# Reading the interface of a minibinder, mutant by mutant

The starting design is a 71-residue, three-helix minibinder that sits against both ends of its target's chain. The target is a SnoaL-like domain-containing protein from Aspergillaceae.

Target sequence: MGWTLPSLTSTPSVPVPNPHPSASSEIDSIISVIKGFVSALNAKNSTEFEKYCVRAGGMSLGPPAPTTPRFCTIGAFVEHIAKLDDEIEERIWDPEVKVYGDGNLAAVWAPFRAKVNGVVNHVGVELFVLHKLNGRWKVTGLADSCRRPTEEEKILLF

Starting design: GLSEESRQLLLAAIEKHAGKDGKFDRKAGLGFLADLREFMQSDDEDLREEAERLFEFVQRELRKEFYHPNQ

Backbone model:
């Protein structure tokens, strides 16, 4: 069954107040940190990363086959990204957040895609590991598994 | 706001992909996303913003079909 578009606007969008109070401020905070991390990645802002991660944390990167997985620190990853000439843009959606321990460990699974120089290059899933450190959530680990996009995904995930 | 010319461009693209009833299926949605990418490059700020709004909507609907299949 098909679906239809919303009406075309003839005036500037007016923000609708969201009366929806968060049922869990921890989940909102965790999602905010992950969004900040992805934003810093996209901007290649190595200094900004310190707000969102621990540089000593571990990375387990699973590129598209046949390239073998890479393992490094978040700090090494950040420095590598900052040196790339290519423009990288990651986007995640529908993060699934689980909080563990006495509320100081979190895992987040999220589908993602990365564009390289404006073209969807790979699609996959990311696992973020976060710890609450001195009252603040920070990414302490990241893993991914990805593949090349289908032709439809190049359109869909643009 | 959106000019009449820009409104007619968007309406034409909608009809091209979804026909007169404006009903989108998977193929129509993907085709419309491609047209919206062109409008997102327009010099007209209002057209760019409307095209981006529609792009995000269509993308969300299609993601349900691509990544949330019926069990």
């Amino acid at each position: 069954m098909g679906w239809t578009l919303p009406s075309l606007t003839s005036t500037p969008s007016v923000p609708v107040p969201n009366p929806h109070p968060s049922a869990s401020s921890e989940i909102d905070s965790i999602i905010s940190v992950i969004k900040g991390f992805v934003s810093a990645l996209n901007a290649k802002n190595s200094t900004e990363f310190e707000k969102y991660c621990v540089r000593a944390g571990g990375m387990s990167l699973g590129p598209p086959a046949p390239t073998t997985p890479r393992f490094c620190t978040i700090g090494a990853f950040v420095e590598h990204i900052a040196k790339l000439d290519d423009e990288i843009e990651e986007r995640i959606w529908d993060p699934e957040v689980k909080v563990y321990g006495d509320g100081n460990l979190a895992a987040v699974w999220a589908p993602f895609r990365a564009k390289v120089n404006g073209v969807v290059n790979h699609v996959g899933v990311e696992l973020f590991v976060l710890h609450k450190l001195n009252g603040r959530w920070k990414v302490t680990g990241l893993a991914d598994s990805c593949r090349r996009p289908t032709e439809e995904e190049k359109i869909l995930l643009f | 706001g959106l000019s009449e010319e820009s409104r007619q461009l968007l309406l034409a693209a909608i009809e091209k992909h979804a026909g007169k009833d404006g009903k989108f299926d998977r193929k129509a949605g993907l085709g419309f996303l491609a047209d919206l990418r062109e409008f997102m490059q327009s010099d007209d700020e209002d057209l760019r913003e409307e095209a981006e709004r529609l792009f995000e909507f269509v993308q969300r609907e299609l993601r349900k079909e691509f990544y949330h299949p019926n069990q």

The target's N-terminal loop, from W3 to T9, lies along binder helices 1 and 3 and forms a backbone hydrogen bond with binder F24. Binder helices 2 and 3 meet the target's C-terminal helix and tail, from E152 to F158.

Every structure and every effect on binding here is computed rather than measured. Each mutant is made from, and compared with, the best design so far, called the reference.

## 1. F66I

Q: What happens when F66I puts a branched aliphatic side chain in binder helix 3?

A: Predicted affinity falls sharply. In the reference, the phenylalanine ring rests against target E152 and L156, whereas the mutant cannot be placed on the target with confidence. Isoleucine is also hydrophobic, so the ring's reach or flat shape probably matters. The starting design remains the reference.

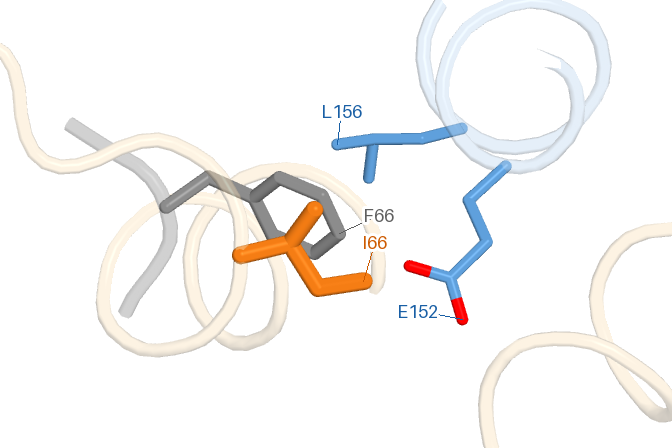
F66I beside target E152 and L156, with the old side chain in gray, the new one in orange and target residues in blue. Each close-up shows one of several predicted models, with close polar atoms joined by dashes; the text counts only contacts that most of the models share.

## 2. E50L

Q: How does the binder respond to E50L, which removes a charge from helix 3?

A: The mutation is predicted to be harmless, though it brings no gain and is not kept. Glutamate touches target L8 and T9 and hydrogen-bonds to the T9 backbone; leucine finds no lasting partner. Binder L11, K23 and R53 also lose contacts with the target's N-terminal loop, suggesting that these interactions are dispensable.

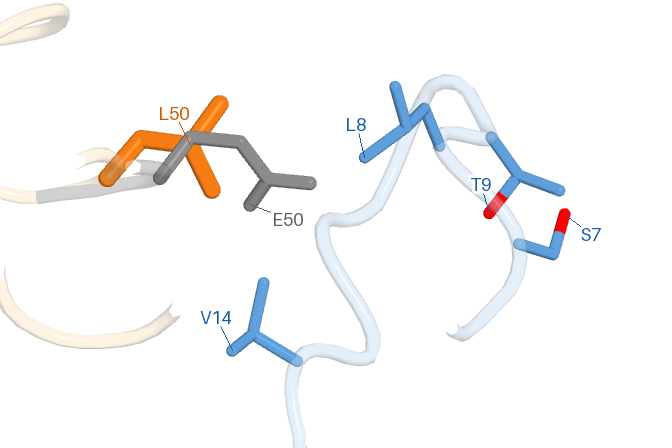
E50L with target S7, L8, T9 and V14.

## 3. R37P

Q: What does a proline do in binder helix 2, in the mutant R37P?

A: Predicted binding is weaker, and arginine stays. It lies against target F158, while the mutant has no reliable bound arrangement. Proline lacks the backbone NH that a helix uses for hydrogen bonding, so it may distort this segment.

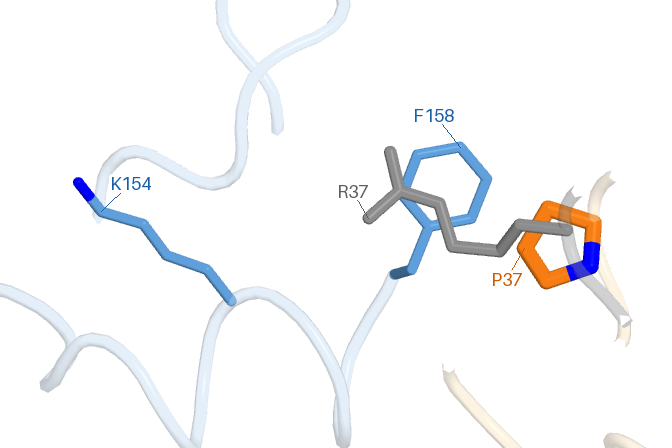
R37P near target K154 and F158.

## 4. R37Y

Q: How does an aromatic ring fare at the same position, with R37Y?

A: The modelled interface deteriorates greatly, so the reference stands. The binder's placement is again uncertain, leaving no trustworthy counterpart to arginine's contact with target F158. Perhaps a broad, rigid ring cannot fit where a flexible chain does.

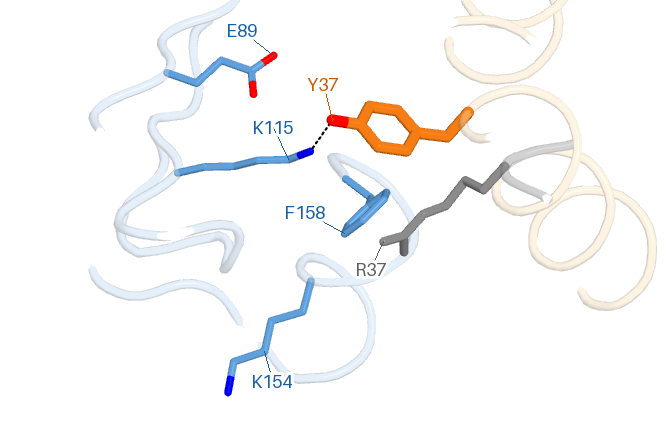
R37Y with target E89, K115, K154 and F158.

## 5. F66K

Q: What follows when F66K brings a positive charge into binder helix 3?

A: This is predicted to be very harmful and is dropped. Lysine could in principle pair with target E152, but no dependable complex emerges. As with isoleucine, the likely cost is losing the ring that covers target E152 and L156.

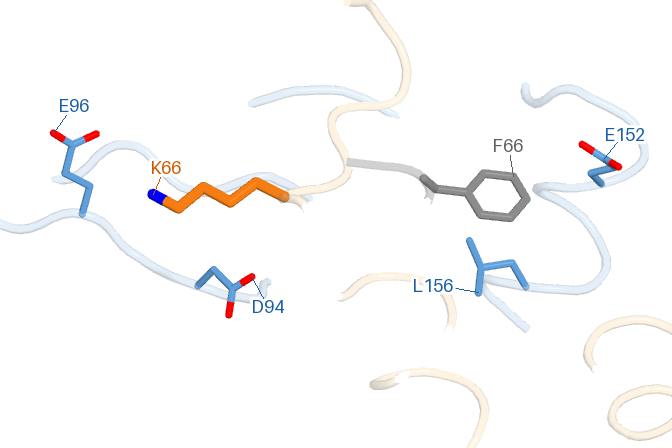
F66K laid onto the earlier design's pose, with target D94, E96, E152 and L156.

## 6. F55Y

Q: What is the effect of adding a hydroxyl to a ring in binder helix 3, through F55Y?

A: Predicted affinity is about the same, and the reference is unchanged. Phenylalanine sits against target F158, whereas tyrosine only grazes target I155 and F158. Binder Q59 gains a hydrogen bond to target R91 and binder K23 leaves target T4, so gains and losses may cancel.

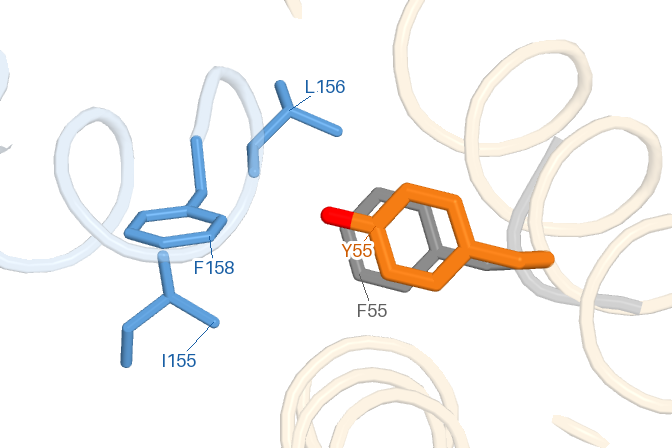
F55Y beside target I155, L156 and F158.

## 7. E50T

Q: How does E50T, with a shorter polar side chain in binder helix 3, compare?

A: The modelled interface holds steady, and the mutation is not adopted. Threonine just brushes target L8 and gives up glutamate's hydrogen bond to target T9. Binder L10, L33 and R53 each lose a contact too. Together with E50L, this suggests that little depends on the glutamate.

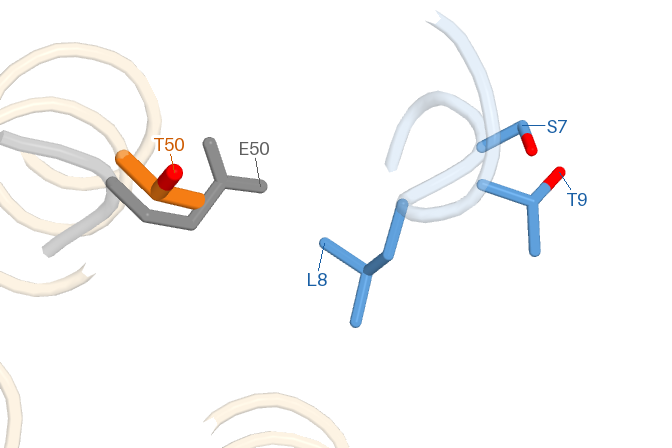
E50T with target S7, L8 and T9.

## 8. L30V

Q: What comes of L30V, which shortens a hydrophobic side chain in binder helix 2?

A: Predicted affinity decreases, so leucine is retained. It spans target E152, I155 and L156, while the valine mutant cannot be docked with confidence. Valine may be too short to bridge these residues, and it is generally less suited to helices.

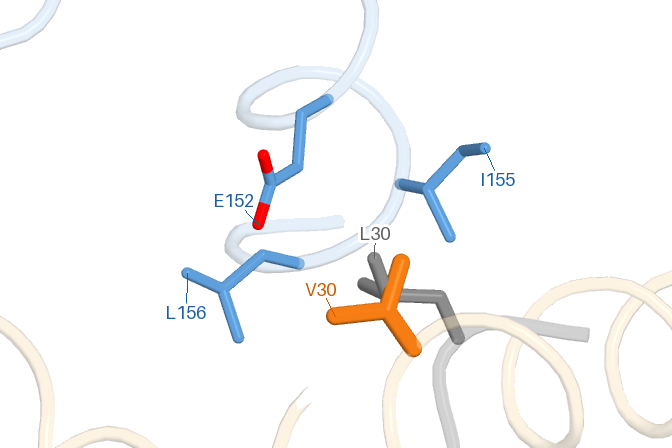
L30V with target E152, I155 and L156.

## 9. Y67F

Q: What happens when Y67F takes a hydroxyl away from binder helix 3?

A: Predicted binding is much weaker, and tyrosine stays. It hydrogen-bonds to target E153 in the reference; with phenylalanine, the binder's position becomes uncertain. Because the two side chains differ only by the hydroxyl, that bond is probably an important anchor.

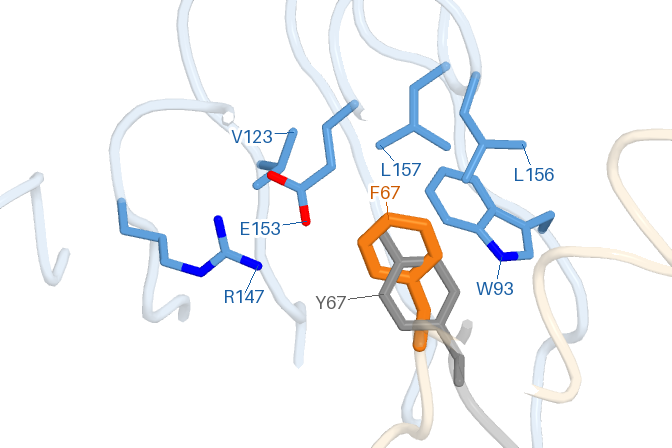
Y67F among target W93, R147, E153, L156 and L157.

## 10. F66Y

Q: And the opposite exchange at the neighbouring binder position, F66Y?

A: The modelled interface deteriorates, though less than with isoleucine or lysine, and the reference stands. No reliable placement shows whether the ring still meets target E152 and L156. Keeping an aromatic shape may soften the loss, while the hydroxyl may crowd the site or be costly to bury.

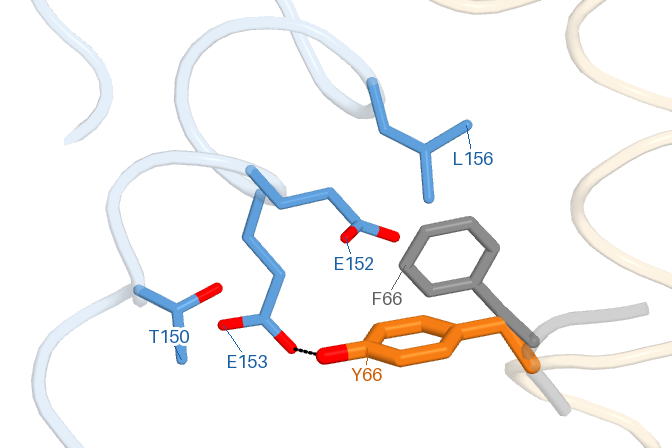
F66Y near target T150, E152, E153 and L156.

## 11. R37I

Q: What does a branched hydrophobic residue do in binder helix 2, in the mutant R37I?

A: Predicted affinity rises, and this mutant becomes the reference. Arginine touches only target F158, but isoleucine reaches both I155 and F158. Binder A34 now meets target I155 in place of binder L30, and binder Q59 engages target W93. Binder R63 loses its contact with target L156, and binder E65 its hydrogen bond to target W3. A compact nonpolar group seems to suit this patch, without tyrosine's bulk or proline's backbone constraint.

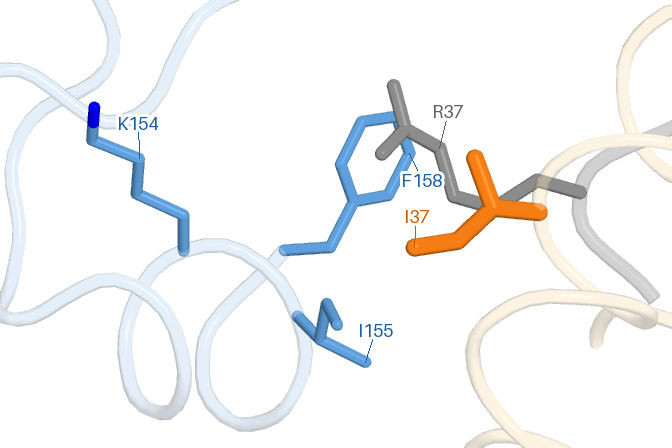
R37I beside target K154, I155 and F158.

## 12. A34Y

Q: One turn earlier in binder helix 2, what is the result of A34Y?

A: Predicted affinity falls steeply, and alanine is kept. Its methyl group sits against target I155, whereas the tyrosine mutant settles into no convincing complex. The helix probably comes too close to the target here to admit a large ring.

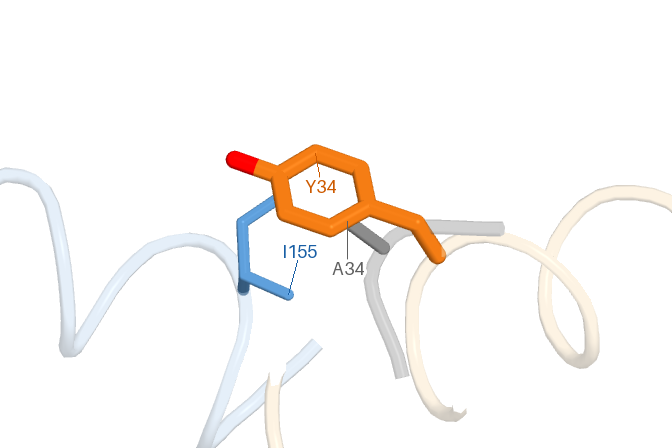
A34Y with target I155.

## 13. E61K

Q: How does a charge reversal in binder helix 3, E61K, play out?

A: Predicted binding is essentially unchanged, and the mutation is not carried forward. Both side chains lie against target W3, although binder Q59 loses its contacts with target W93 in the mutant. The hydrocarbon stem common to glutamate and lysine may matter more than the charge at the tip.

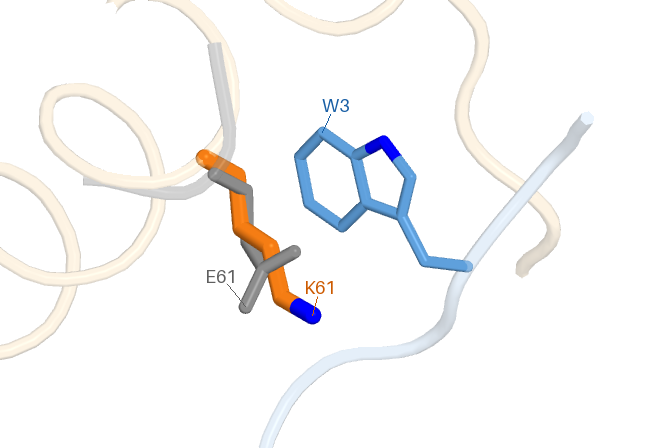
E61K beside target W3.

## 14. V58S

Q: What happens when V58S puts a small polar residue in binder helix 3?

A: The modelled interface improves, so the reference now carries R37I and V58S. Valine presses on target W3, while serine only skims target W3 and L5. Elsewhere, binder K23, L30 and R63 gain contacts with target W3, I155 and L156 respectively, and binder Q59 and P69 part from target W93 and P111. Serine's own contacts do not explain the gain; a smaller residue may let its neighbours settle differently.

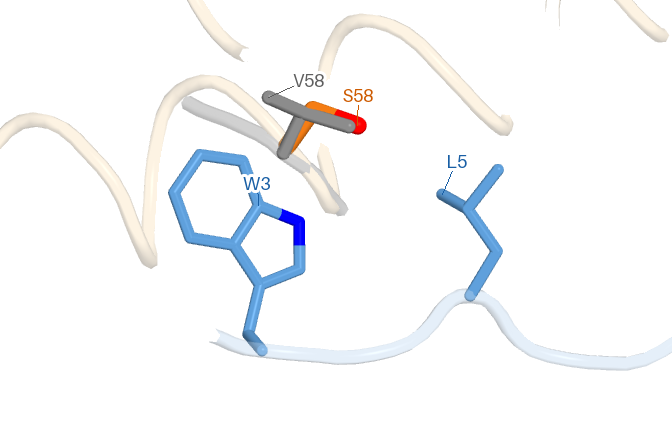
V58S with target W3 and L5.

## 15. Q59F

Q: What is the effect of Q59F, which trades an amide for a ring in binder helix 3?

A: The mutation is predicted to be severely harmful and is discarded. Glutamine lies against target L156 and hydrogen-bonds to its backbone, while the mutant's binding mode is unresolved. Phenylalanine cannot supply that bond, and its bulk may add to the problem.

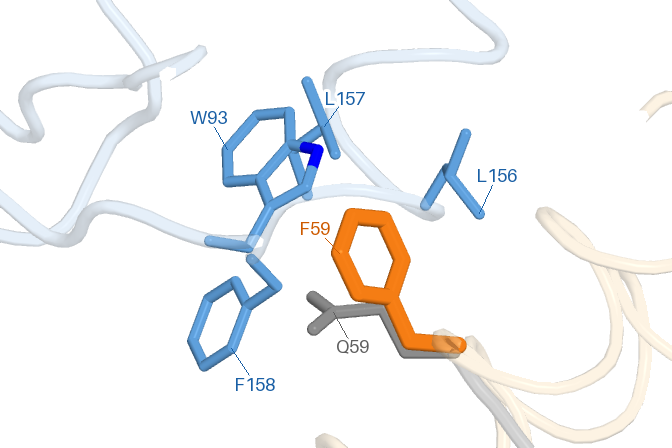
Q59F laid onto the earlier design's pose, with target W93, L156, L157 and F158.

## 16. R63Y

Q: A turn further along binder helix 3, how does R63Y fare?

A: Predicted affinity decreases greatly, and arginine remains. In the current reference it touches target W93, L156 and L157 and forms a salt bridge with target D94. Tyrosine keeps only W93 and L157. Binder L30 and Q59 also lose their packing against target L156, and new contacts with target S10 and R91 apparently do not compensate. Both the charge and the enclosure of target L156 may matter.

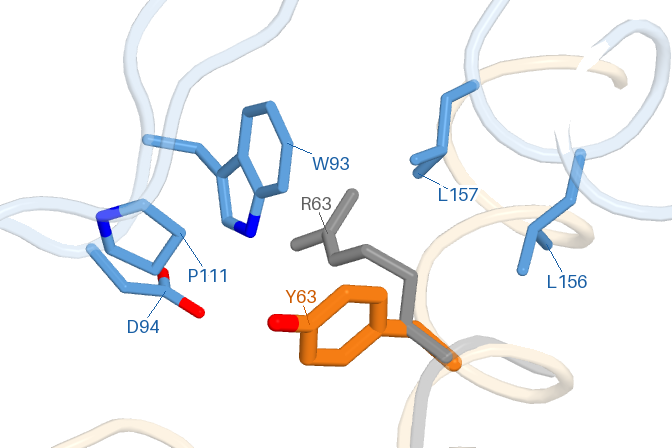
R63Y among target W93, D94, P111, L156 and L157.

## 17. E65I

Q: What follows when E65I replaces an acid in binder helix 3 with a hydrophobic residue?

A: Predicted binding is stronger, and E65I joins R37I and V58S in the reference. By this stage the glutamate makes only glancing contact with target M1 and W3. Isoleucine rests against W3, and binder L54 gains target L5, although binder K23 lets go of target W3 and T4. A nonpolar surface is probably a better partner for the tryptophan ring than a loosely engaged carboxylate.

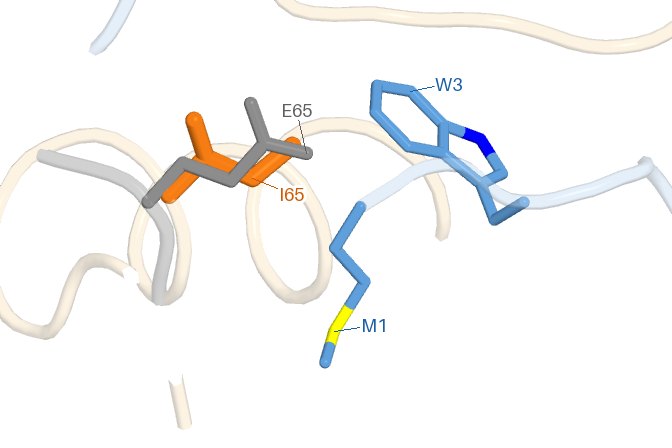
E65I with target M1 and W3.

## 18. F55W

Q: What does a larger ring do in binder helix 3, in the mutant F55W?

A: Predicted affinity falls, and phenylalanine stays. Tryptophan keeps the contact with target F158 and adds target R91, while binder R7 gains target L8. However, binder L30 loses target L156. Since tyrosine is tolerated here, the extra bulk may be disturbing the fit around the target's C-terminal helix.

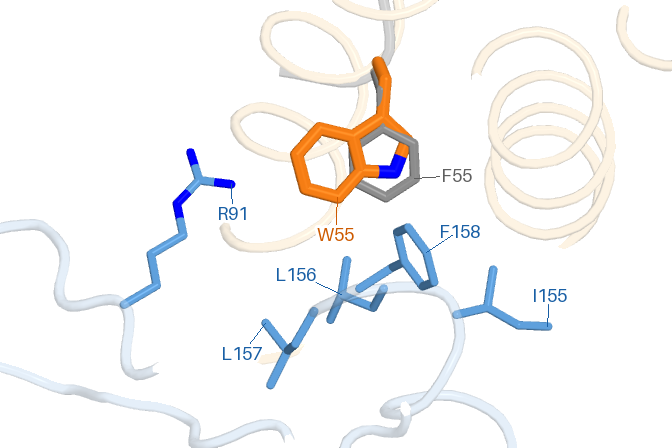
F55W near target R91, I155, L156, L157 and F158.

## The resulting design

The best design carries R37I, V58S and E65I. Its predicted binding is much stronger than that of the start, and its interface is modelled with confidence.

Final sequence: GLSEESRQLLLAAIEKHAGKDGKFDRKAGLGFLADLIEFMQSDDEDLREEAERLFEFSQRELRKIFYHPNQ

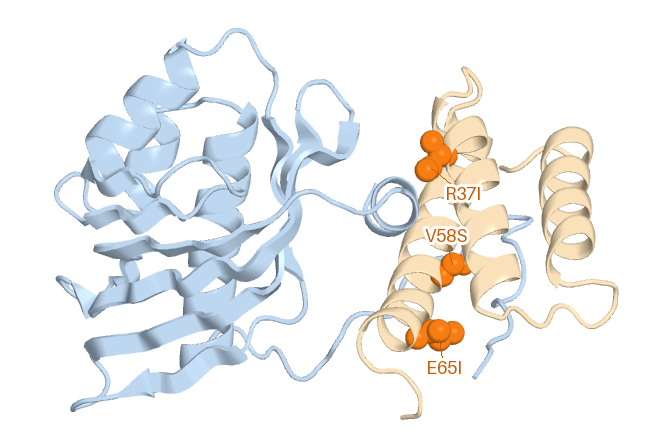
The whole final complex, with the target in pale blue, the binder in pale orange and the side chains that differ from the start as orange spheres.

## What this target wants from a binder

Along the target's N-terminal loop, the predictions favor largely nonpolar cover for W3, L5 and L8. Binder F24, F57, L62 and I65 surround the tryptophan, and binder L10, L11, I14, F32 and L54 meet the leucines, though of these only position 65 is varied. Binder position 58 does better with serine than valine, while positions 50 and 61 tolerate the changes tried.

Around target I155, L156 and F158, they favor closely sized hydrophobic side chains on the binder: leucine at 30, alanine at 34, isoleucine at 37, phenylalanine at 66, and phenylalanine or tyrosine at 55. They also favor keeping the polar links from binder Q59 to the target L156 backbone, binder R63 to target D94, and binder Y67 to target E153.

The predictions argue against trading those links for ring packing alone. They also disfavor tyrosine at binder positions 34 and 37, proline at 37, tryptophan at 55, a shorter side chain at 30, and every replacement tried at 66.